Q: A loop arginine, ringed by the binder's acidic side chains, stands out on this target, a bacterial short-chain dehydrogenase/reductase.

The target sequence is: MSEKPVAVVTGANRGLGLETSRRLAALGYTVILTARREAEGRAAAQSLADAGHAVRFQPLEVTDEASIQALAATVRGIGRLDVLVNNAGIVPDPKPGTEEASIFRADLETVRRGMETNALAPLRLCQVLIPLMNGRGRVVNVSSGMGQLDEMNGCCPGYRLSKVSLNALTRIFADELRETGVKVNSVCPGWVRTNLGGERAPLSVEEGAEGIVWAATLPDDGPSGGFFRHGEPIPW

The starting 75-residue minibinder is: SDEELTEEERENMKNFLIFIYEFFGMSEEEFIEMEKKLDDHVEEFFELLNEFLESQDDDIEEQDVFDIYVEFVRR

This is the structural model for those sequences.
Amino acid sequence: MSEKPVAVVTGANRGLGLETSRRLAALGYTVILTARREAEGRAAAQSLADAGHAVRFQPLEVTDEASIQALAATVRGIGRLDVLVNNAGIVPDPKPGTEEASIFRADLETVRRGMETNALAPLRLCQVLIPLMNGRGRVVNVSSGMGQLDEMNGCCPGYRLSKVSLNALTRIFADELRETGVKVNSVCPGWVRTNLGGERAPLSVEEGAEGIVWAATLPDDGPSGGFFRHGEPIPW
Amino acid sequence: SDEELTEEERENMKNFLIFIYEFFGMSEEEFIEMEKKLDDHVEEFFELLNEFLESQDDDIEEQDVFDIYVEFVRR
Repeated sequence: MSEKPVAVVTGANRGLGLETSRRLAALGYTVILTARREAEGRAAAQSLADAGHAVRFQPLEVTDEASIQALAATVRGIGRLDVLVNNAGIVPDPKPGTEEASIFRADLETVRRGMETNALAPLRLCQVLIPLMNGRGRVVNVSSGMGQLDEMNGCCPGYRLSKVSLNALTRIFADELRETGVKVNSVCPGWVRTNLGGERAPLSVEEGAEGIVWAATLPDDGPSGGFFRHGEPIPW
Repeated sequence: SDEELTEEERENMKNFLIFIYEFFGMSEEEFIEMEKKLDDHVEEFFELLNEFLESQDDDIEEQDVFDIYVEFVRR
């Protein structure tokens, strides 16, 4: 068994996924950095490895069963899994914010694509990878405020339904895993809290990743089955 | 500028800001601040938005939304 904890991060060739990978590696994790764009993902992993981090690249298309099984084989070969971050996601709705994204204009295939990538892929990854956590782990489902039923608005049904569904999966997995040490939570990367006398800093990749890493590194008495923005509970 | 954005272009920009607002779970206070920045940088934001919309030959990744927002607030 590896002495270092092991993390899998999806969609990690850039942005939030890359920064999440960097931070987990800095905390002593071996990070399996995954991405569908192989050249970009390999370069991102190499950049972190060149900086001294224990990061390795694994190609992954989250909607492809053979790709998922290859990842599972890699994790089995290592012999442990401590963290799964389901960060890969799409906005399937055409031209978000315009009339083309209206629920009355929605193409059902667009809705299906959103469900496949944003909800069903995390479902499948959890089915395959959670058993490899051996009864203790952290799953972070990167969700969005657009999936909050409490705050639900019009437009973009593909994206919104997919994030509602992802949030439901968080709760279903957490409930079924309640007798284990595996925690499953949804996180909105969200808005950065003010840091200087009421003035607000813009959202940055570094600050967006903080909430994800918080959920990925929870202590044994931490929450499961919740929805959080920067470590604070938010409505479903 | 000497060129004015069309009413449709201005409406598309505002609707995209509303999308951003919900995507990140912003407060109304945060949205007002972002709107003020838009008023000061209308043409720059319009160019960023058009580049984003023209890149929709594949499904938009969530990270693309982050990138547009981050780029806009840097200015």

What do the answers rest on?

A: All structures and binding effects here are computed, not measured. The arginine is the target's Arg14, which pairs with binder Glu61, Asp64 and Asp67. Each candidate carries mutations in the binder and is compared with the reference, the best design so far.

Q: How does F19N+L53F+D64K change predicted affinity for the target?

A: It probably lowers it greatly, and no reliable pose emerges. In helix 1, Phe19 lies against target Val91, Pro96 and Met146, a greasy patch ill suited to asparagine. Lys64 puts a positive charge where aspartate pairs with target Arg14. Either could hurt, and the part played by Phe53, replacing a leucine beside target Lys95, is unknown.

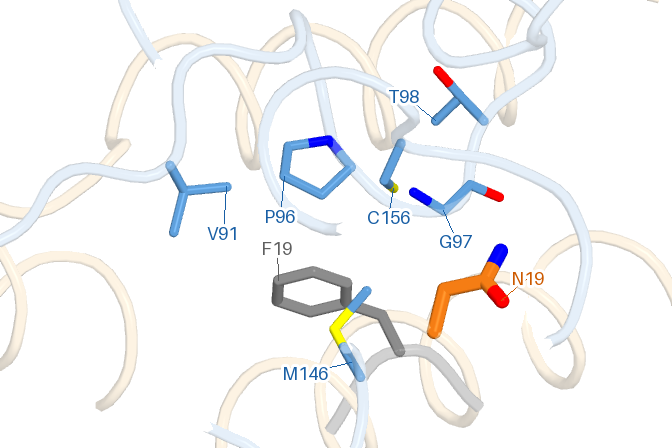
F19N laid onto the earlier pose near target Val91, Pro96 and Met146, with the old side chain gray, the new orange and target residues blue. Throughout, dashed lines are the polar contacts of just the one model drawn; the description keeps to bonds found in a majority of the models.

Q: Is N12E+L53Y expected to bind less well than the reference?

A: No, much better binding is predicted, and this becomes the reference. Asn12 only grazes target Thr98, whereas the longer, charged Glu12 rests on Gly97 and Thr98 and forms a salt bridge with Lys95. Tyr53, in helix 3, keeps leucine's contact with that lysine. A closer fit around this loop may explain the gain.

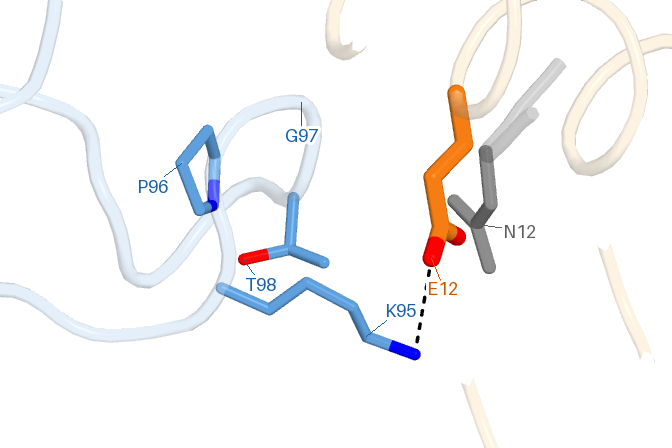
N12E beside target Lys95, Gly97 and Thr98.

Q: Is F23M+E62N+D64E enhancing, neutral or detrimental?

A: Detrimental, by prediction. Met23 still touches target Met146 and Tyr159, and Glu64 still pairs with Arg14. Asn62, in helix 4, retains the hydrogen bond to target Tyr159 but cannot form glutamate's salt bridge with Lys163, a plausible cost.

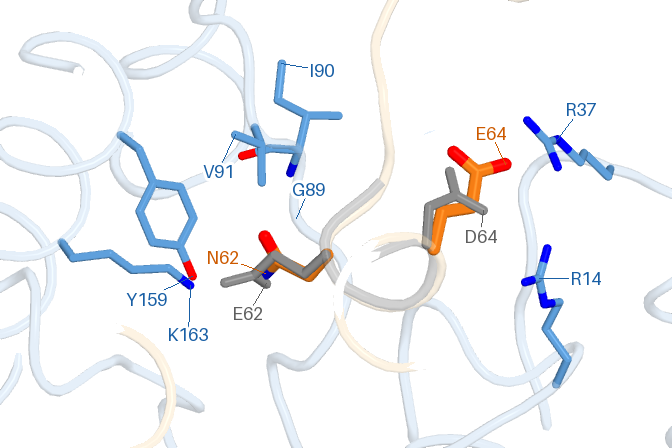
E62N and D64E with target Arg14, Tyr159 and Lys163.

Q: Is F16K+G25D predicted to be a poorer binder?

A: No, it is predicted to be about equivalent, so the reference stays. Lys16 trades phenylalanine's contact with target Pro96 for one with Gly97. Asp25, in a loop, gains a salt bridge with target Arg229, while binder Glu12 loses its own. These changes may cancel.

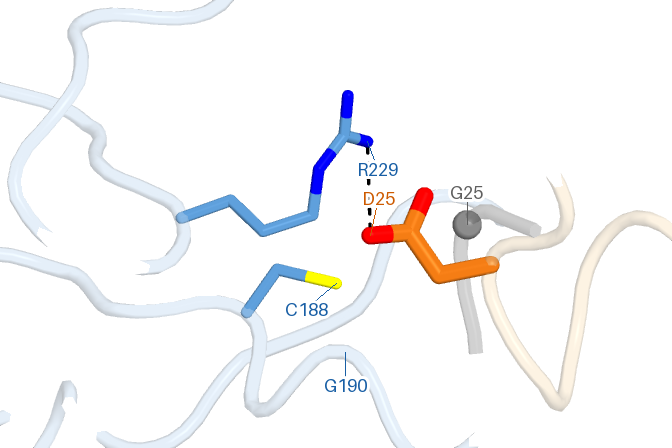
G25D beside target Cys188 and Arg229.

Q: Does N50Y+F66L+D67Y hold onto the target as well as before in the model?

A: No, its modelled hold is far weaker. Asn50's hydrogen bond to target Lys95 and Asp67's salt bridge with Arg14 disappear, and neither tyrosine finds a steady partner. Leu66 still touches target Leu203, so the lost polar contacts are likelier causes.

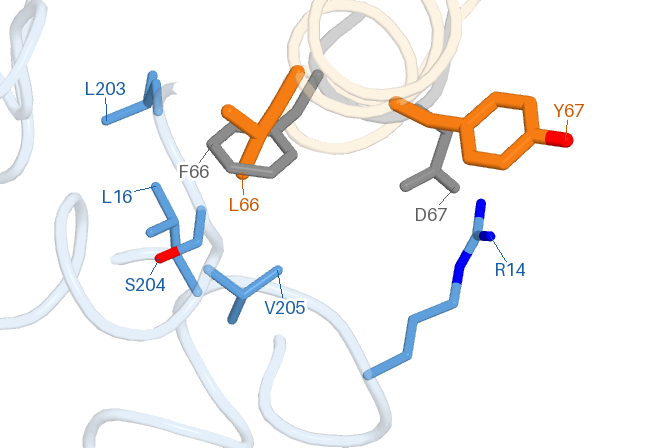
F66L and D67Y near target Arg14, Leu16 and Leu203.

Q: Does E12N+H41L improve predicted binding, or is it a liability?

A: It is a large predicted liability. Asn12 retains target Gly97 but lets go of Lys95 and Thr98. Position 41 has no steady target contact either way, which points toward glutamate's value at 12, though Leu41 could act through the fold.

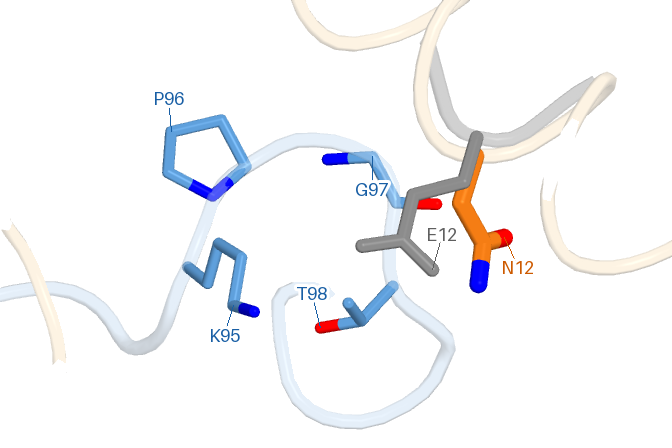
E12N with target Lys95, Gly97 and Thr98.

Q: How does E22D+I60T+E61I change computed affinity?

A: It probably lowers it sharply, leaving no dependable pose. In the reference, Glu22 engages target Asn153 and Arg160, while the loop residues Ile60 and Glu61 meet Val91 and the Arg14, Arg36 and Arg37 cluster, respectively. The mutations shorten one acid, make a greasy contact more polar and remove a charge; their shares cannot be separated.

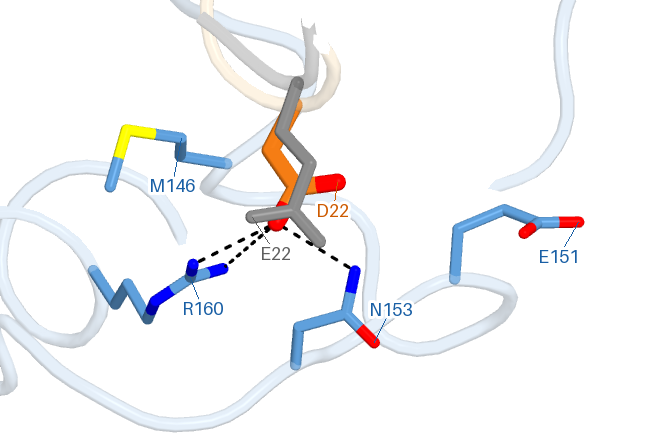
E22D near target Asn153 and Arg160.

Q: Is weaker binding predicted for E11R+K37Y+V70D?

A: No, better binding is expected, and all three mutations carry forward. Tyr37, in helix 2, reaches target Leu196 where lysine has no steady partner. Asp70 hydrogen-bonds to target Ser204, whereas valine only brushes Leu203. Position 11 stays off the interface. The new contacts may both help, and the gain comes despite Glu12 losing its salt bridge.

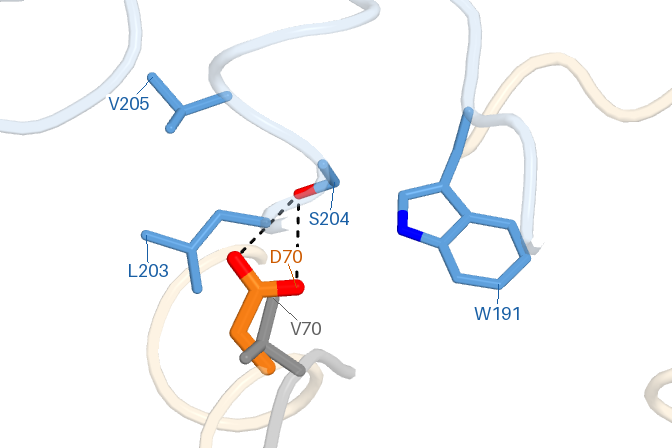
V70D beside target Leu203 and Ser204.

Q: How would you classify F23T+D64Y?

A: As strongly detrimental in the model, with a shifted pose. Thr23 makes backbone hydrogen bonds but gives up the ring's packing against target Val91, Met146 and Tyr159. Tyr64 finds hydrogen bonds to target Asn13, Arg37 and Glu40 but loses the salt bridge with Arg14. The new bonds apparently fail to compensate.

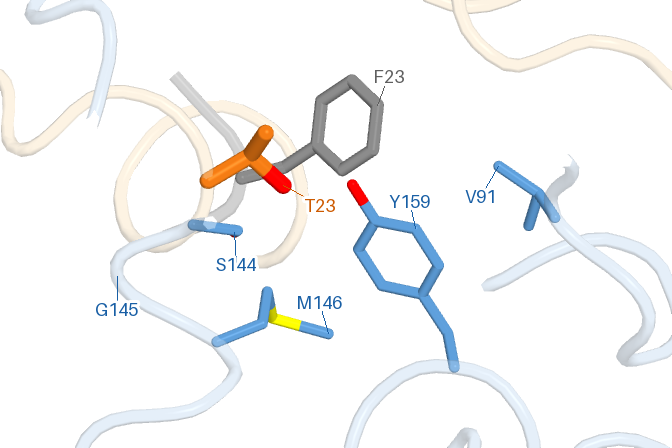
F23T among target Val91, Met146 and Tyr159.

Q: Is E62Y+D67E+R74L expected to be a poorer binder?

A: Yes, it is predicted to be poorer. Glu67 preserves the pairing with target Arg14, and Leu74 adds contact with Arg200. Tyr62 reaches target Val142 and Ser143, but loses the Tyr159 hydrogen bond and Lys163 salt bridge. Extra bulk seems a poor substitute for charge here.

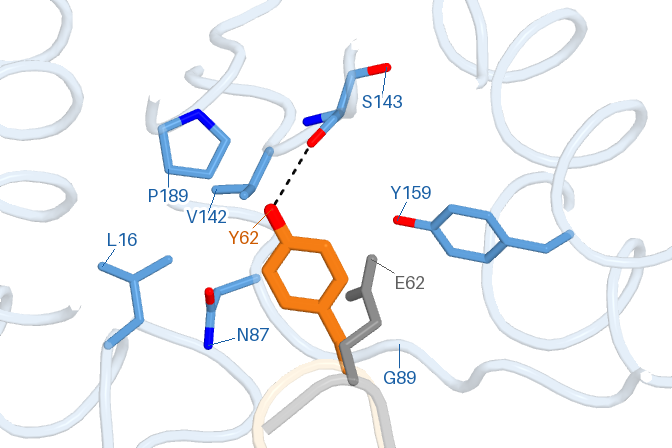
E62Y with target Val142, Ser143 and Tyr159.

Q: Is E62L+F66Y predicted to hold on as well as the reference?

A: No, it is expected to hold less well. Tyr66 touches target Leu16 just as phenylalanine does. Leu62 keeps its backbone bond to target Gly89, but its side chain cannot bond with Tyr159 or Lys163, again suggesting that this position needs an acid.

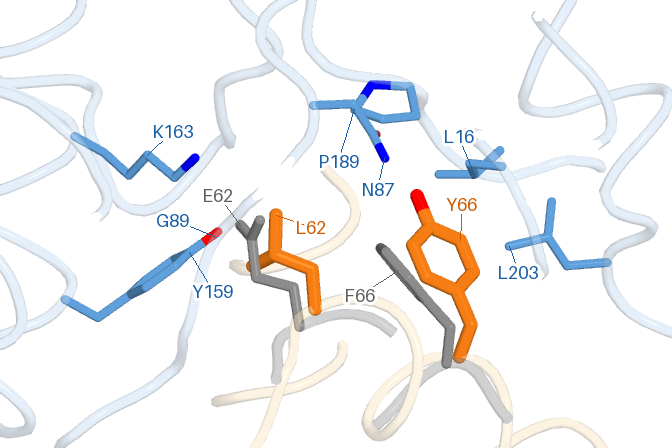
E62L and F66Y near target Leu16, Tyr159 and Lys163.

Q: Is F24M+Y37V an improvement or a liability?

A: A predicted liability. Met24 keeps the backbone bond to target Trp191 but loses phenylalanine's packing against it. The smaller Val37 still touches target Leu196. Losing either aromatic ring could be responsible.

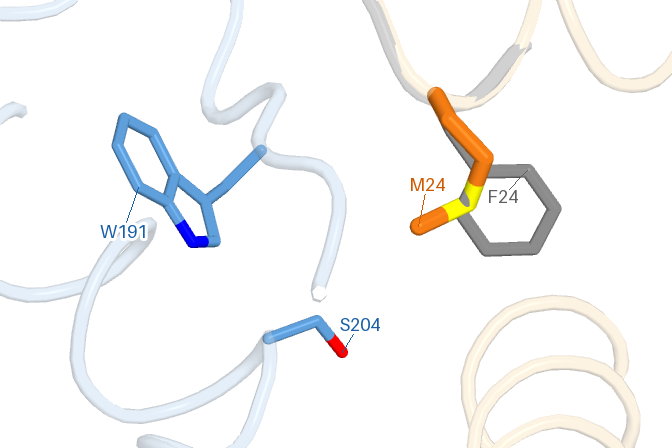
F24M beside target Trp191.

Q: What does Y53M+F66Y do to predicted affinity?

A: It probably raises it, making this the reference. Flexible Met53 leaves target Lys95 but stays against Pro94 and Pro96, nonpolar rings that suit it. Tyr66 touches target Leu203 as well as Leu16. Its presence in this gain suggests that Leu62 was the trouble in their earlier pairing.

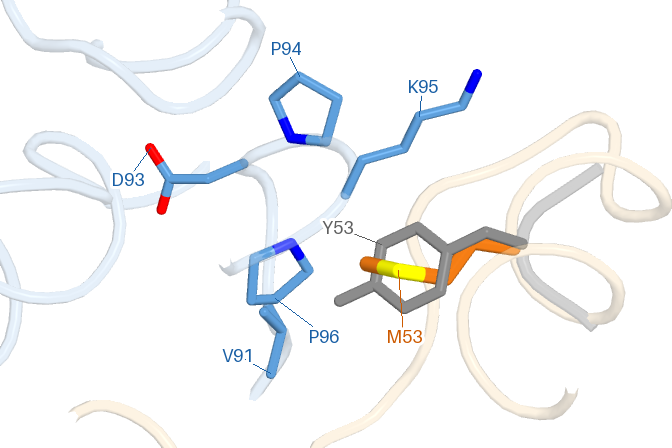
Y53M beside target Pro94, Lys95 and Pro96.

Q: Would F24M+M53Y be expected to bind less well?

A: No, comparable binding is predicted, and the reference stands. Met24 packs against target Trp191 this time, though the backbone bond and Leu203 contact are gone. Tyr53 swaps the target's prolines for Lys95. Both positions seem to allow some latitude.

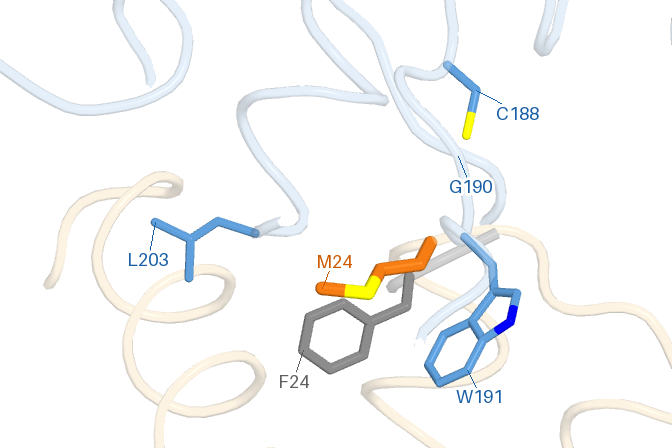
F24M with target Trp191 and Leu203.

Q: Is N15E+N50D+D70F enhancing, neutral or detrimental?

A: Strongly detrimental, according to the prediction. Glu15 stays on target Gly97, Asp50 gains a salt bridge with Lys95, and Phe70 settles against Leu203. These contacts do not explain the drop, although elsewhere binder Glu12 leaves target Thr98 and binder Phe23 leaves Val91.

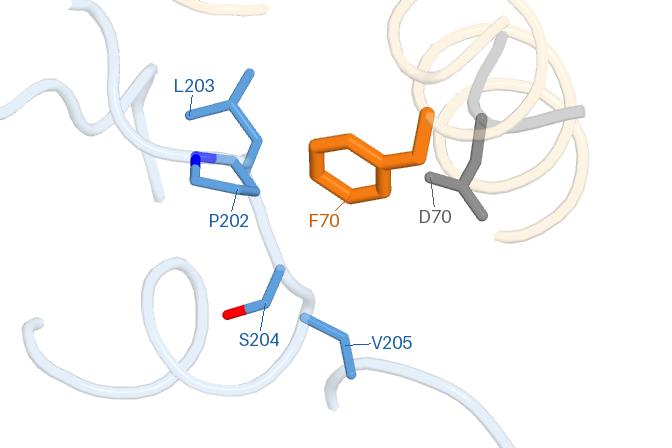
D70F near target Pro202 and Leu203.

Q: Is N15G+V73T predicted to be a poorer binder?

A: Yes, poorer in the model. Glycine at binder position 15 almost loses touch with target Gly97, and Thr73 gives up valine's faint contact with Arg200 and Pro202. Both residues also favor helices less than many others do, so a less stable fold may contribute.

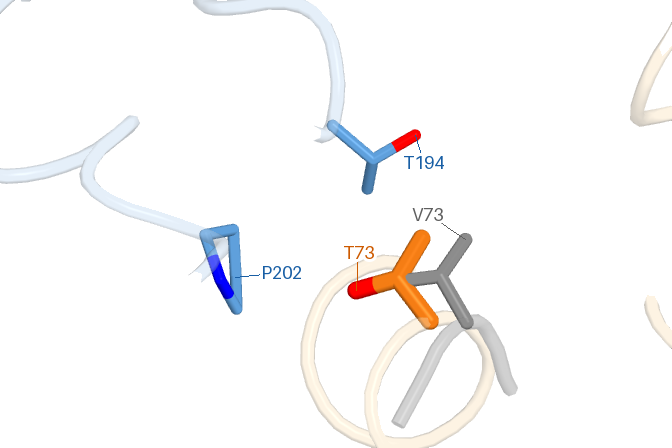
V73T near target Thr194 and Pro202.

Q: Is E22D+M53Y+R74N expected to hold on as well as before?

A: No, a weaker hold is predicted. Asp22 retains target Asn153 and Arg160 and adds backbone bonds to Gly145 and Met146. Tyr53 exchanges target Pro94 for Lys95, and Asn74 gains hydrogen bonds to Arg193 and Arg200. Meanwhile, binder Phe23 loses target Val91, so the added bonds may come at the expense of packing.

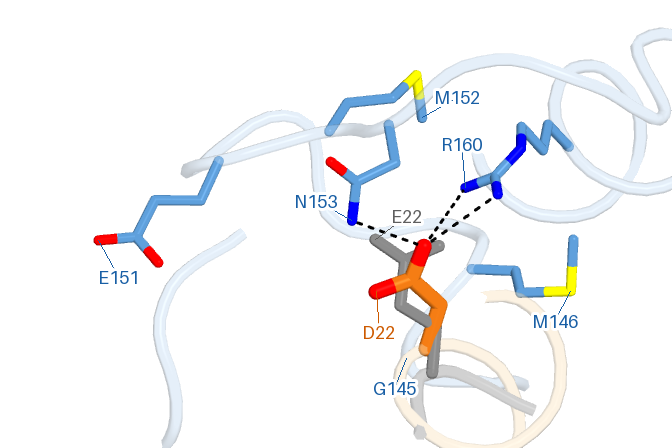
E22D with target Gly145, Met146, Asn153 and Arg160.

Q: Does E22D+M53Y alone improve modelled binding, or is it a liability?

A: It is a predicted liability, so the decline does not require Asn74. Asp22 again keeps its partners, Tyr53 again touches target Lys95 and Pro96, and Phe23 again loses target Val91. Since Tyr53 is tolerated alongside Met24, suspicion falls on the shorter acid, which may have to pull helix 1 out of place to reach target Arg160.

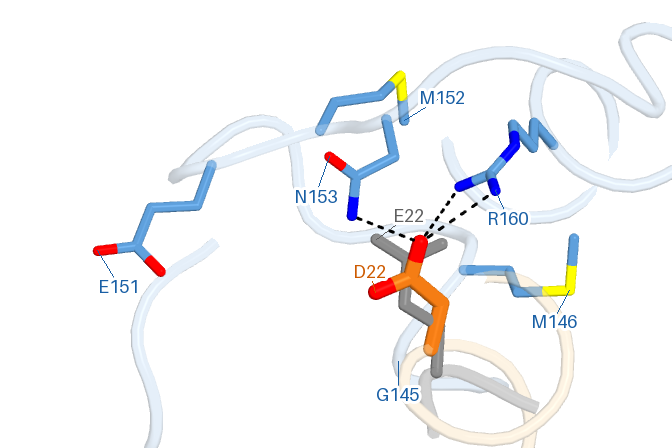
E22D beside target Met146, Asn153 and Arg160.

Q: Which design comes out best?

A: The one combining E11R+N12E+K37Y+L53M+F66Y+V70D. It is predicted to bind far better than the start, with a confidently modelled interface.

Its sequence is: SDEELTEEERREMKNFLIFIYEFFGMSEEEFIEMEKYLDDHVEEFFELLNEFMESQDDDIEEQDVYDIYDEFVRR

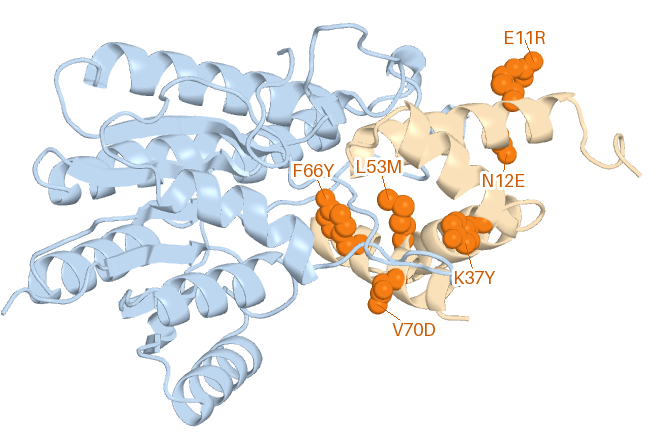
The final complex, with the target pale blue, the binder pale orange and side chains that differ from the start as orange spheres.

Q: What does this target want from a binder?

A: The predictions favor acids facing its positive charges: binder Glu62 for target Lys163 and Tyr159, Glu22 for Arg160 and Asn153, and Glu61, Asp64 and Asp67 around Arg14. They also favor large nonpolar side chains, with binder Phe19 and Phe23 covering target Met146 and its surroundings, and Phe24, or sometimes methionine, at Trp191.

Around that core, the preferred design has Glu12 and Met53 against the target loop from Pro94 to Thr98, Tyr37 on target Leu196, and Tyr66 against target Leu16 and Leu203. Because the mutations come in groups, these individual preferences remain inferences.

The predictions argue against neutralizing Glu62, stripping acids from around target Arg14, shortening Glu22, or putting small polar residues at binder positions 19 and 23. A new salt bridge or hydrogen bond is no guarantee of better predicted binding, especially when existing packing is lost.